Target, a bacterial Phage-Barnase-EndoU-ColicinE5/D-RelE like nuclease 2 domain-containing protein: MDIVSTISKNGISIRLTDERWKHIILMHPALENKQAQILSTVKNPEYIFKGKGEELLAVFALSKRSYIVVVYKETENDGFIITAYETTDKLWLFKKEIIWNKLS

Starting binder, a 122-residue nanobody (VHH): QVQLQESGGGLVQPGGSLRLSCSASGSSISRFFFGWYRQALGKQRELVANISPVGDADYIDSVKGRFTISRDNAKNMVYLQMNSLKPEDTAVYFCNAIRVRAAGISTLSQYWGQGTQVTVSS

The two are predicted to dock like this:
């Protein structure tokens, strides 16, 4: 039940708290075995998009048709994961402003 | 307010090299993501290379191995070293900078340079 963390592309420690993890699996039960994928998506995303307000969206392909989206926030020295979900709506994601793109 | 100015474009023969520079003023660049975009005549602007604040870089396949993006945060400079240039690399090249603002500011700060022409022709 400990806090786990990763490092974002901005070099910021991003924490996943037990409370946020419980929220994610309550709202998105299909993610209950994908905590490691959530953390790796923040560390090595295919895309980072601007979300609402100060939120960032780290995105990685799970299959040809599906993506994991990890919603997180950064401050100057730390950050945390707010939520995560799976989606098949690539066109909606591509309307967002791109901050980072893994080109290869 | 951040201002970006590209330099280093010009006319070269196929197989030649150019080094593009992007000079930033108005802020430290240490928290910025940078990208080099190019736009060929009659085509949409495309991202060809980007670099994270911590120096992770990535490239489209057609330039990988030939182009190198780099940054010098102390000099507020970003570079694109372009080797083994081909006619299809002919385009206007743009520097792009993005900062995600820290707490208390909810806007994305994005800046573009005016571009520098690269022409690869015999």
């Amino acid at each position: 039940m400990d806090i786990v963390s990763t490092i974002s592309k901005n070099g910021i420690s991003i924490r996943l708290t037990d409370e946020r993890w419980k929220h994610i699996i309550l709202m998105h039960p299909a993610l209950e075995n994908k905590q490691a994928q959530i953390l790796s998506t923040v560390k090595n995303p295919e895309y980072i998009f601007k979300g609402k307000g100060e939120e960032l969206l780290a995105v990685f392909a799970l299959s040809k048709r599906s993506y994991i989206v990890v919603v997180y926030k950064e401050t100057e020295n730390d950050g945390f994961i707010i939520t995560a979900y799976e989606t098949t709506d690539k066109l909606w994601l591509f309307k967002k402003e791109i901050i980072w793109n893994k080109l290869s | 307010q951040v201002q970006l100015q590209e330099s280093g474009g010009g006319l070269v023969q196929p197989g030649g090299s150019l080094r593009l520079s992007c000079s930033a003023s108005g802020s430290s660049i240490s928290r910025f993501f940078f990208g080099w975009y190019r736009q060929a005549l009659g085509k949409q602007r495309e991202l060809v290379a980007n670099i994270s604040p911590v120096g992770d870089a990535d490239y489209i396949d057609s330039v990988k191995g030939r182009f190198t993006i780099s940054r010098d945060n102390a000099k507020n400079m970003v570079y694109l070293q372009m080797n083994s240039l081909k006619p299809e690399d002919t385009a206007v090249y743009f520097c792009n900078a993005i900062r995600v603002r820290a707490a208390g500011i909810s806007t994305l700060s994005q800046y573009w340079g005016q571009g520098t022409q690269v022409t690869v022709s015999s």

The site centres on the target's C-terminal stretch, Ile99 to Ser104, and the neighbouring Lys9 and Asn10. The binder covers these with Phe33 of CDR1, much of CDR2 and nearby framework residues, while CDR3 reaches from target Ile99 toward target Lys50 and Glu54. Both chains are numbered sequentially, without an antibody scheme, and mutations are always in the binder. All structures and outcomes here are computed, and none has been tested experimentally.

If P53T is made, binding is predicted to be poorer than for the starting design. Binder Pro53 in CDR2 rests against target Asn10, and with threonine there the complex cannot be placed reliably. The proline ring may hold the loop in a shape that fits this turn of the target.

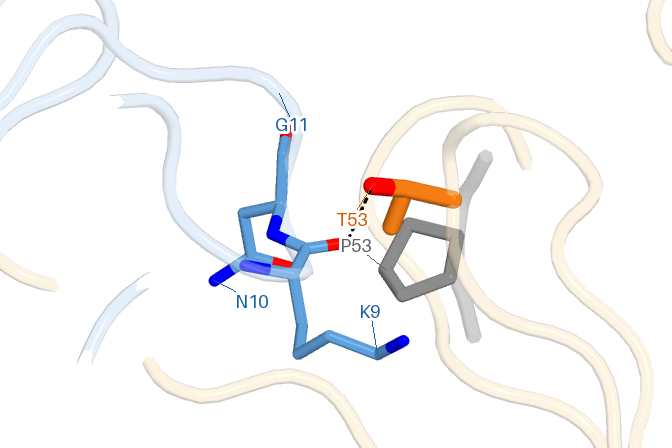
P53T beside target Lys9, Asn10 and Gly11, with the old side chain gray, the new one orange and target residues blue. Each close-up shows one of several predicted models, with close polar atoms joined by dashes; the text counts only contacts that most of the models share.

Introduced together, P53Y and G104P are a large setback for predicted binding. Tyrosine replaces the compact ring against target Asn10, and proline constrains a CDR3 backbone that hydrogen-bonds to target Glu54. Either could disturb the fit, but there is no dependable pose to inspect.

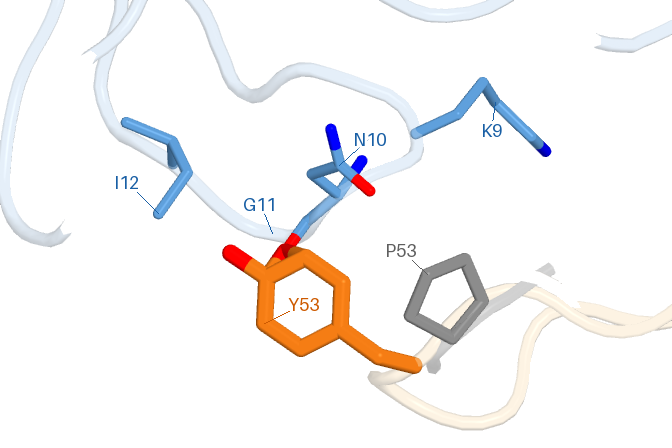
P53Y beside target Lys9, Asn10, Gly11 and Ile12.

With P53A, S106N and T107A, modelled binding deteriorates sharply relative to the starting design. Binder Ser106 originally lies against target Gly53, and binder Thr107 only grazes target Lys50. The mutant's placement is uncertain. Every replacement of binder Pro53 fares badly, though only threonine is tested alone.

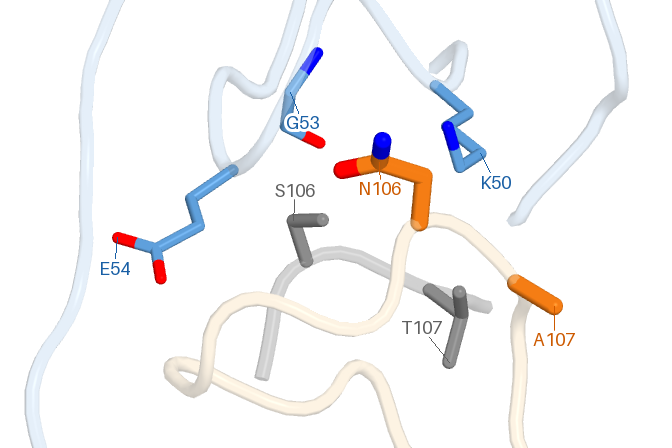
S106N and T107A near target Lys50, Gly53 and Glu54.

In silico, A103G should raise affinity for the target. Binder Ala103 in CDR3 hardly reaches target Thr75, whereas the glycine makes a backbone hydrogen bond to target Glu54, perhaps because the loop can bend more freely. Binder Asp56 also settles against target Lys9. This mutant becomes the current lead.

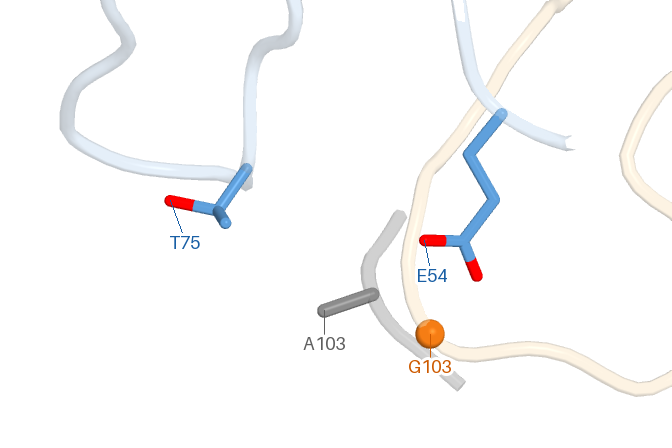
A103G near target Glu54 and Thr75.

The pair F33Y and D58Y is predicted to be strongly unfavorable for binding. In the current lead, binder Phe33 sits among target Lys9, Asn10, Ile99 and Trp100, and binder Asp58 hydrogen-bonds to target Ser104 and the Leu103 backbone. The larger side chains may crowd these spots, but no reliable pose emerges to show it.

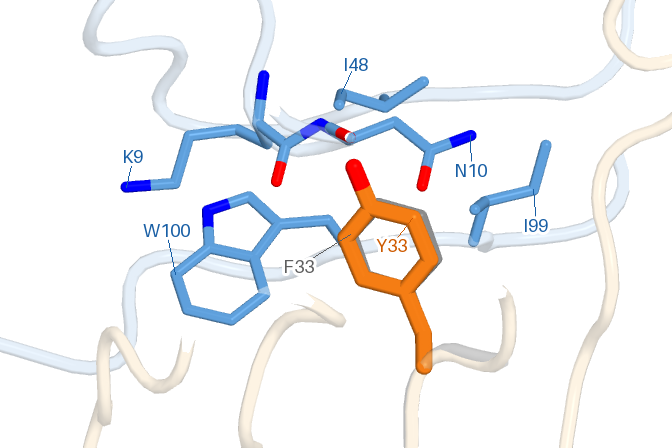
F33Y laid onto the earlier design's pose, among target Lys9, Asn10, Ile48, Ile99 and Trp100.

Computationally, the binder carrying D56S and G103E binds far less well than the current lead. Serine cannot keep the salt bridge to target Lys9, and glutamate puts a negative charge where glycine bonds to target Glu54. Both are plausible costs, although the mutant's own contacts are unresolved.

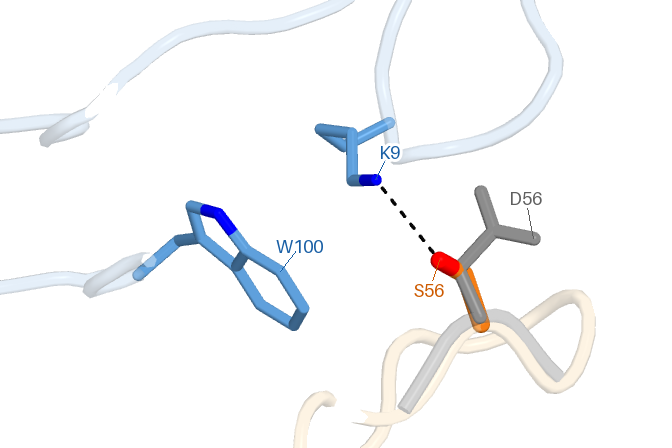
D56S beside target Lys9 and Trp100.

If F33I and G104H are made, binding is expected to be much poorer. Isoleucine removes the aromatic ring lying against target Ile99 and Trp100, while histidine adds bulk where binder Gly104 just brushes target Glu54. The complex is too uncertain for contacts to explain the loss.

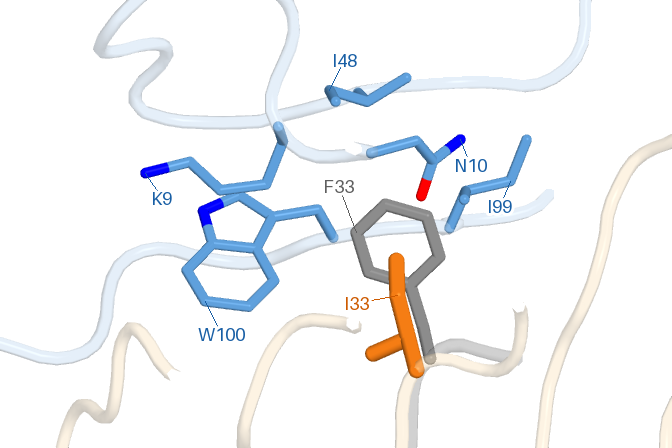
F33I among target Lys9, Asn10, Ile48, Ile99 and Trp100.

Introduced together, D58S, R101G and L108V are a large improvement for predicted binding. Binder Ser58 trades the aspartate's hydrogen bonds to target Leu103 and Ser104 for one to the target's Lys102 backbone, and adds contact with target Trp100. Binder Gly101, like the arginine before it, scarcely meets the target. Binder Val108 stays against target Lys50, leaves Glu97 and gains a backbone hydrogen bond to Glu54.

CDR3 appears to resettle, with new backbone hydrogen bonds from binder Val100 to target Asn10 and from binder Gly103 to target Glu76, and with binder Ser106 meeting target Lys73. No single mutation can be credited, and all three pass into the current lead.

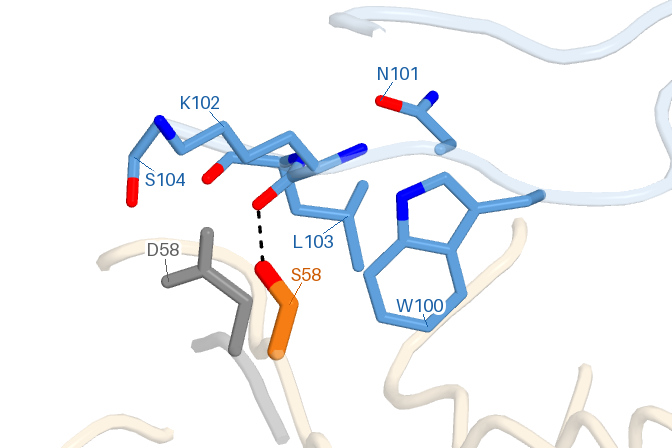
D58S along the target stretch from Trp100 to Ser104.

With S58T, modelled binding remains about level with the current lead. Threonine keeps the serine's contacts with target Trp100, Lys102 and Leu103 and its bond to the Lys102 backbone, adding another to the Asn101 backbone. Either small hydroxyl side chain seems to suit this stretch, and serine stays.

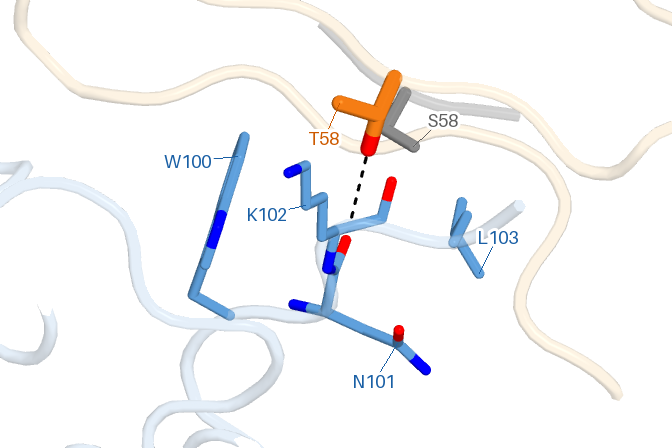
S58T beside target Trp100, Asn101, Lys102 and Leu103.

In silico, V54R with I105K should raise affinity. Binder Val54 only skims target Lys9, Asn10 and Gly11, while the longer arginine lies against all three. Binder Lys105 makes as little contact as the isoleucine did, though its charge may complement target Glu74 and Glu76 nearby. Binder Phe33 loses contact with target Asn10. Both mutations join the current lead, their separate contributions unknown.

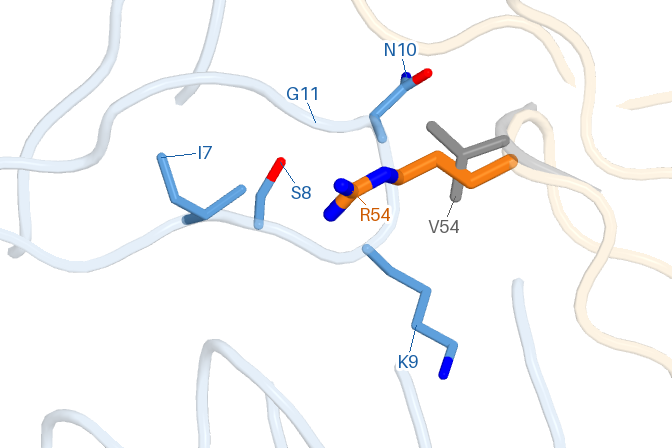
V54R beside the target stretch from Ile7 to Gly11.

The pair S58G and S106L is predicted to be strongly unfavorable for binding. Glycine gives up the hydrogen bond to the target's Lys102 backbone and most contact with Lys102 and Leu103. Leucine keeps target Lys73 and exchanges Glu54 for Glu74 and Thr75. A new backbone bond between binder Gly101 and target Glu76 does not compensate.

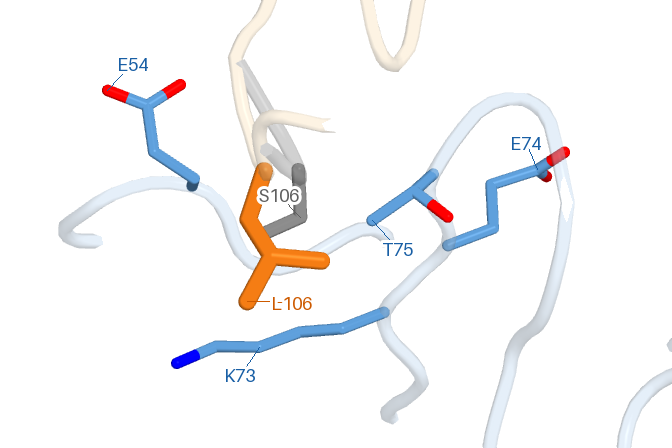
S106L near target Glu54, Lys73, Glu74 and Thr75.

Computationally, the binder carrying S52G and D56P binds far less well than the current lead. Glycine largely withdraws from target Trp100, which the serine lay against, and proline forfeits the salt bridge to target Lys9. CDR2 probably loses two supports at once, outweighing a new hydrogen bond from binder Ser106 to target Glu54.

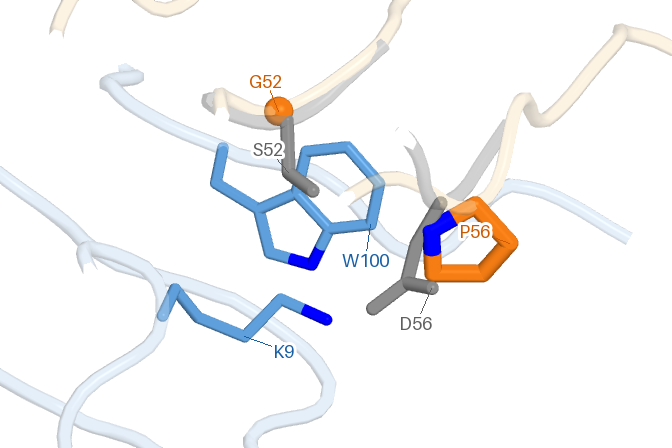
D56P and S52G beside target Lys9 and Trp100.

If N50P is made, binding is expected to be comparable. Binder Asn50 touches target Trp100 and hydrogen-bonds to the target's Asn101 backbone. Proline loses that bond but keeps Trp100 and reaches target Leu103. This nonpolar contact, with shifts elsewhere, may balance the loss. The current lead retains asparagine.

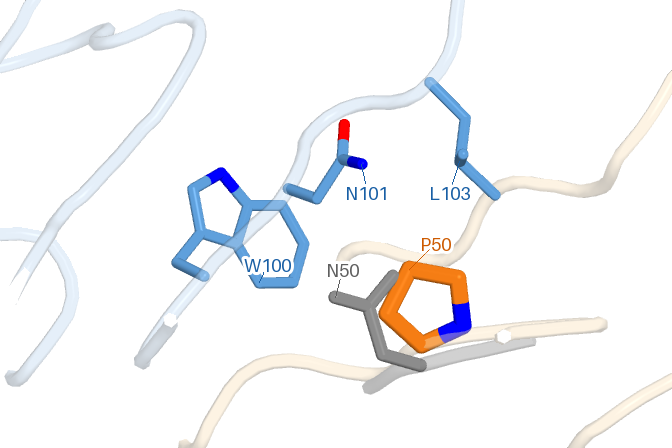
N50P beside target Trp100, Asn101 and Leu103.

Introduced together, F33V, R54W and K105T are a large setback for predicted binding. They remove the ring among target Lys9, Ile48, Ile99 and Trp100, put a bulky indole where arginine follows the target's Lys9 turn, and drop a positive charge near target Glu74 and Glu76. With no trustworthy pose, the cause stays open.

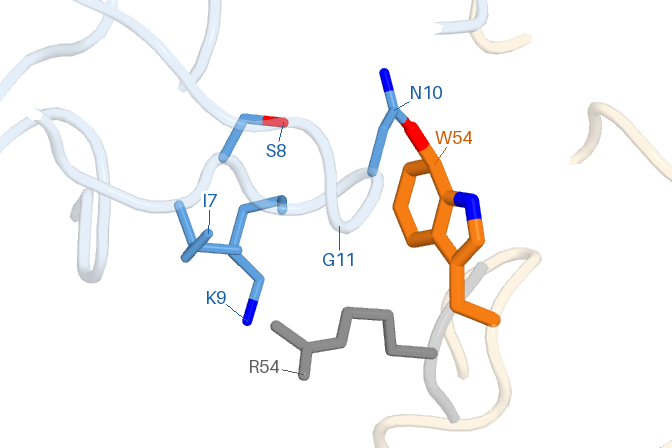
R54W beside the target stretch from Ile7 to Gly11.

With G103N, modelled binding persists essentially unchanged, and the current lead keeps glycine. Both residues hydrogen-bond to target Glu76 through their backbone. Asparagine adopts glycine-like backbone angles more readily than most residues, which may be why it is tolerated where alanine was earlier less favorable.

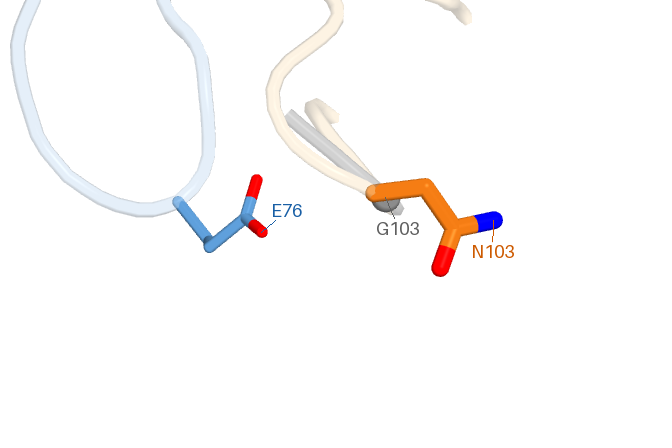
G103N beside target Glu76.

In silico, S106N should lower affinity for the target. Binder Ser106 fits against target Glu54 and Lys73. Asparagine keeps Lys73 and bonds to the target's Glu74 backbone but leaves Glu54. A small side chain may seat this part of CDR3 better, even without that extra hydrogen bond.

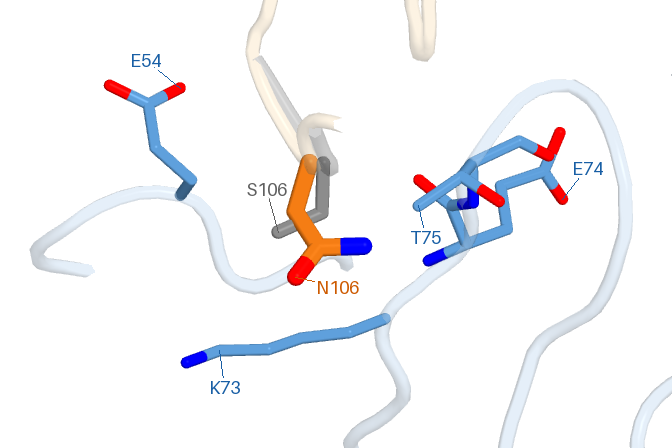
S106N near target Glu54, Lys73, Glu74 and Thr75.

The combination of F33Y, D56N and G101L is predicted to be strongly unfavorable for binding. Tyrosine keeps the phenylalanine's contacts and bonds to the target's Asn10 backbone, and leucine reaches target Ile12, Glu74 and Thr75. However, asparagine reduces the salt bridge with target Lys9 to a hydrogen bond, and binder Gly103 and Gly104 lose their backbone bonds to target Glu76. Those polar losses may outweigh the added packing.

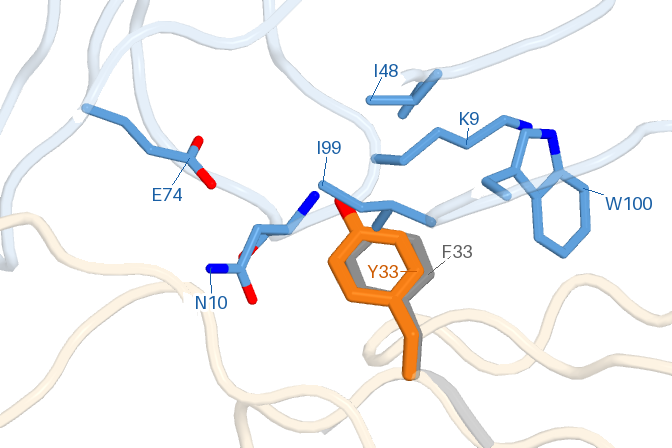
F33Y among target Lys9, Asn10, Ile48, Glu74, Ile99 and Trp100.

Computationally, the binder carrying N50Q, G101N and S106Y binds far less well than the current lead. Glutamine adds a bond to the target's Ile99 backbone and the new asparagine meets target Glu76, but tyrosine finds no stable partner in place of target Glu54 and Lys73. Binder Ser58 also loses its bond to target Lys102, suggesting that the larger residues disturb the wider fit.

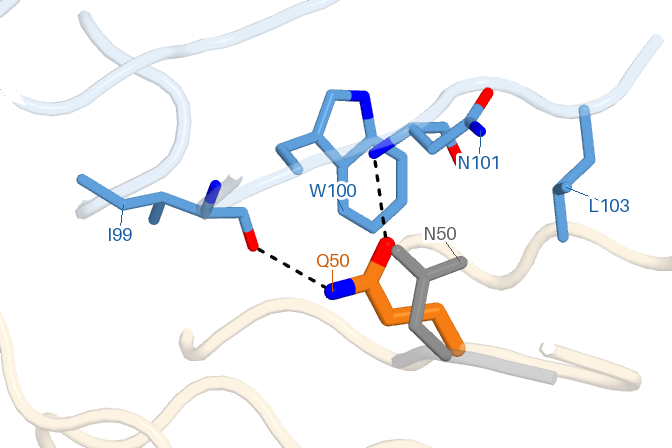
N50Q beside target Ile99, Trp100, Asn101 and Leu103.

If S58L is made, binding is predicted to be much poorer. Leucine lies against target Trp100, Lys102 and Leu103 but cannot make the serine's hydrogen bond to the Lys102 backbone. Since threonine is tolerated, this stretch of target backbone appears to favor a small polar partner over a larger hydrophobic one.

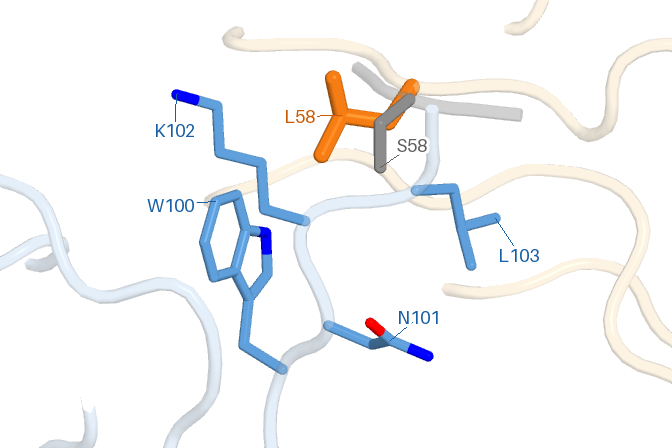
S58L beside target Trp100, Asn101, Lys102 and Leu103.

The best design overall carries V54R, D58S, R101G, A103G, I105K and L108V. It is predicted to bind far better than the starting nanobody, and its interface is modelled with confidence.

Final binder: QVQLQESGGGLVQPGGSLRLSCSASGSSISRFFFGWYRQALGKQRELVANISPRGDASYIDSVKGRFTISRDNAKNMVYLQMNSLKPEDTAVYFCNAIRVGAGGKSTVSQYWGQGTQVTVSS

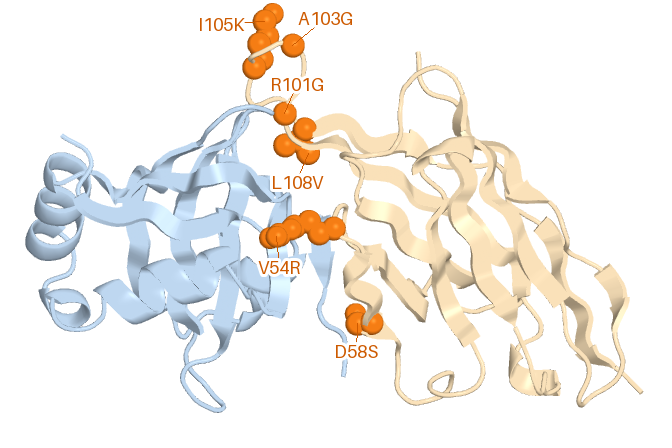
The whole final complex, with the target pale blue, the binder pale orange and side chains that differ from the start as orange spheres.

Along the target's Ile99 to Ser104 stretch, the predictions favor a binder that combines nonpolar packing with hydrogen bonds to the backbone. The clearest preference is for serine or threonine at binder position 58. Binder Phe33, Asn50 and Ser52 cover target Trp100, with proline also acceptable at 50. Binder Ile98 meets target Ile99, and binder Leu47 and Ile60 meet target Leu103.

At the target's Lys9 turn, they favor proline at binder position 53, a long arginine at 54 and a negative charge at 56. In CDR3 they favor small residues that let the backbone approach target Glu76: glycine at 101 and 104, glycine or asparagine at 103, and serine at 106, accompanied by lysine at 105 and valine at 108.

On the evidence of single mutations, the binder should avoid leucine at 58, threonine at 53 and asparagine at 106. Replacing binder Phe33, Ser52, Asp56 or Gly104, or enlarging Gly101 again, also accompanies large predicted losses, though always alongside other mutations. Extra contacts from bigger side chains tend not to pay when existing hydrogen bonds or the salt bridge to target Lys9 are lost with them.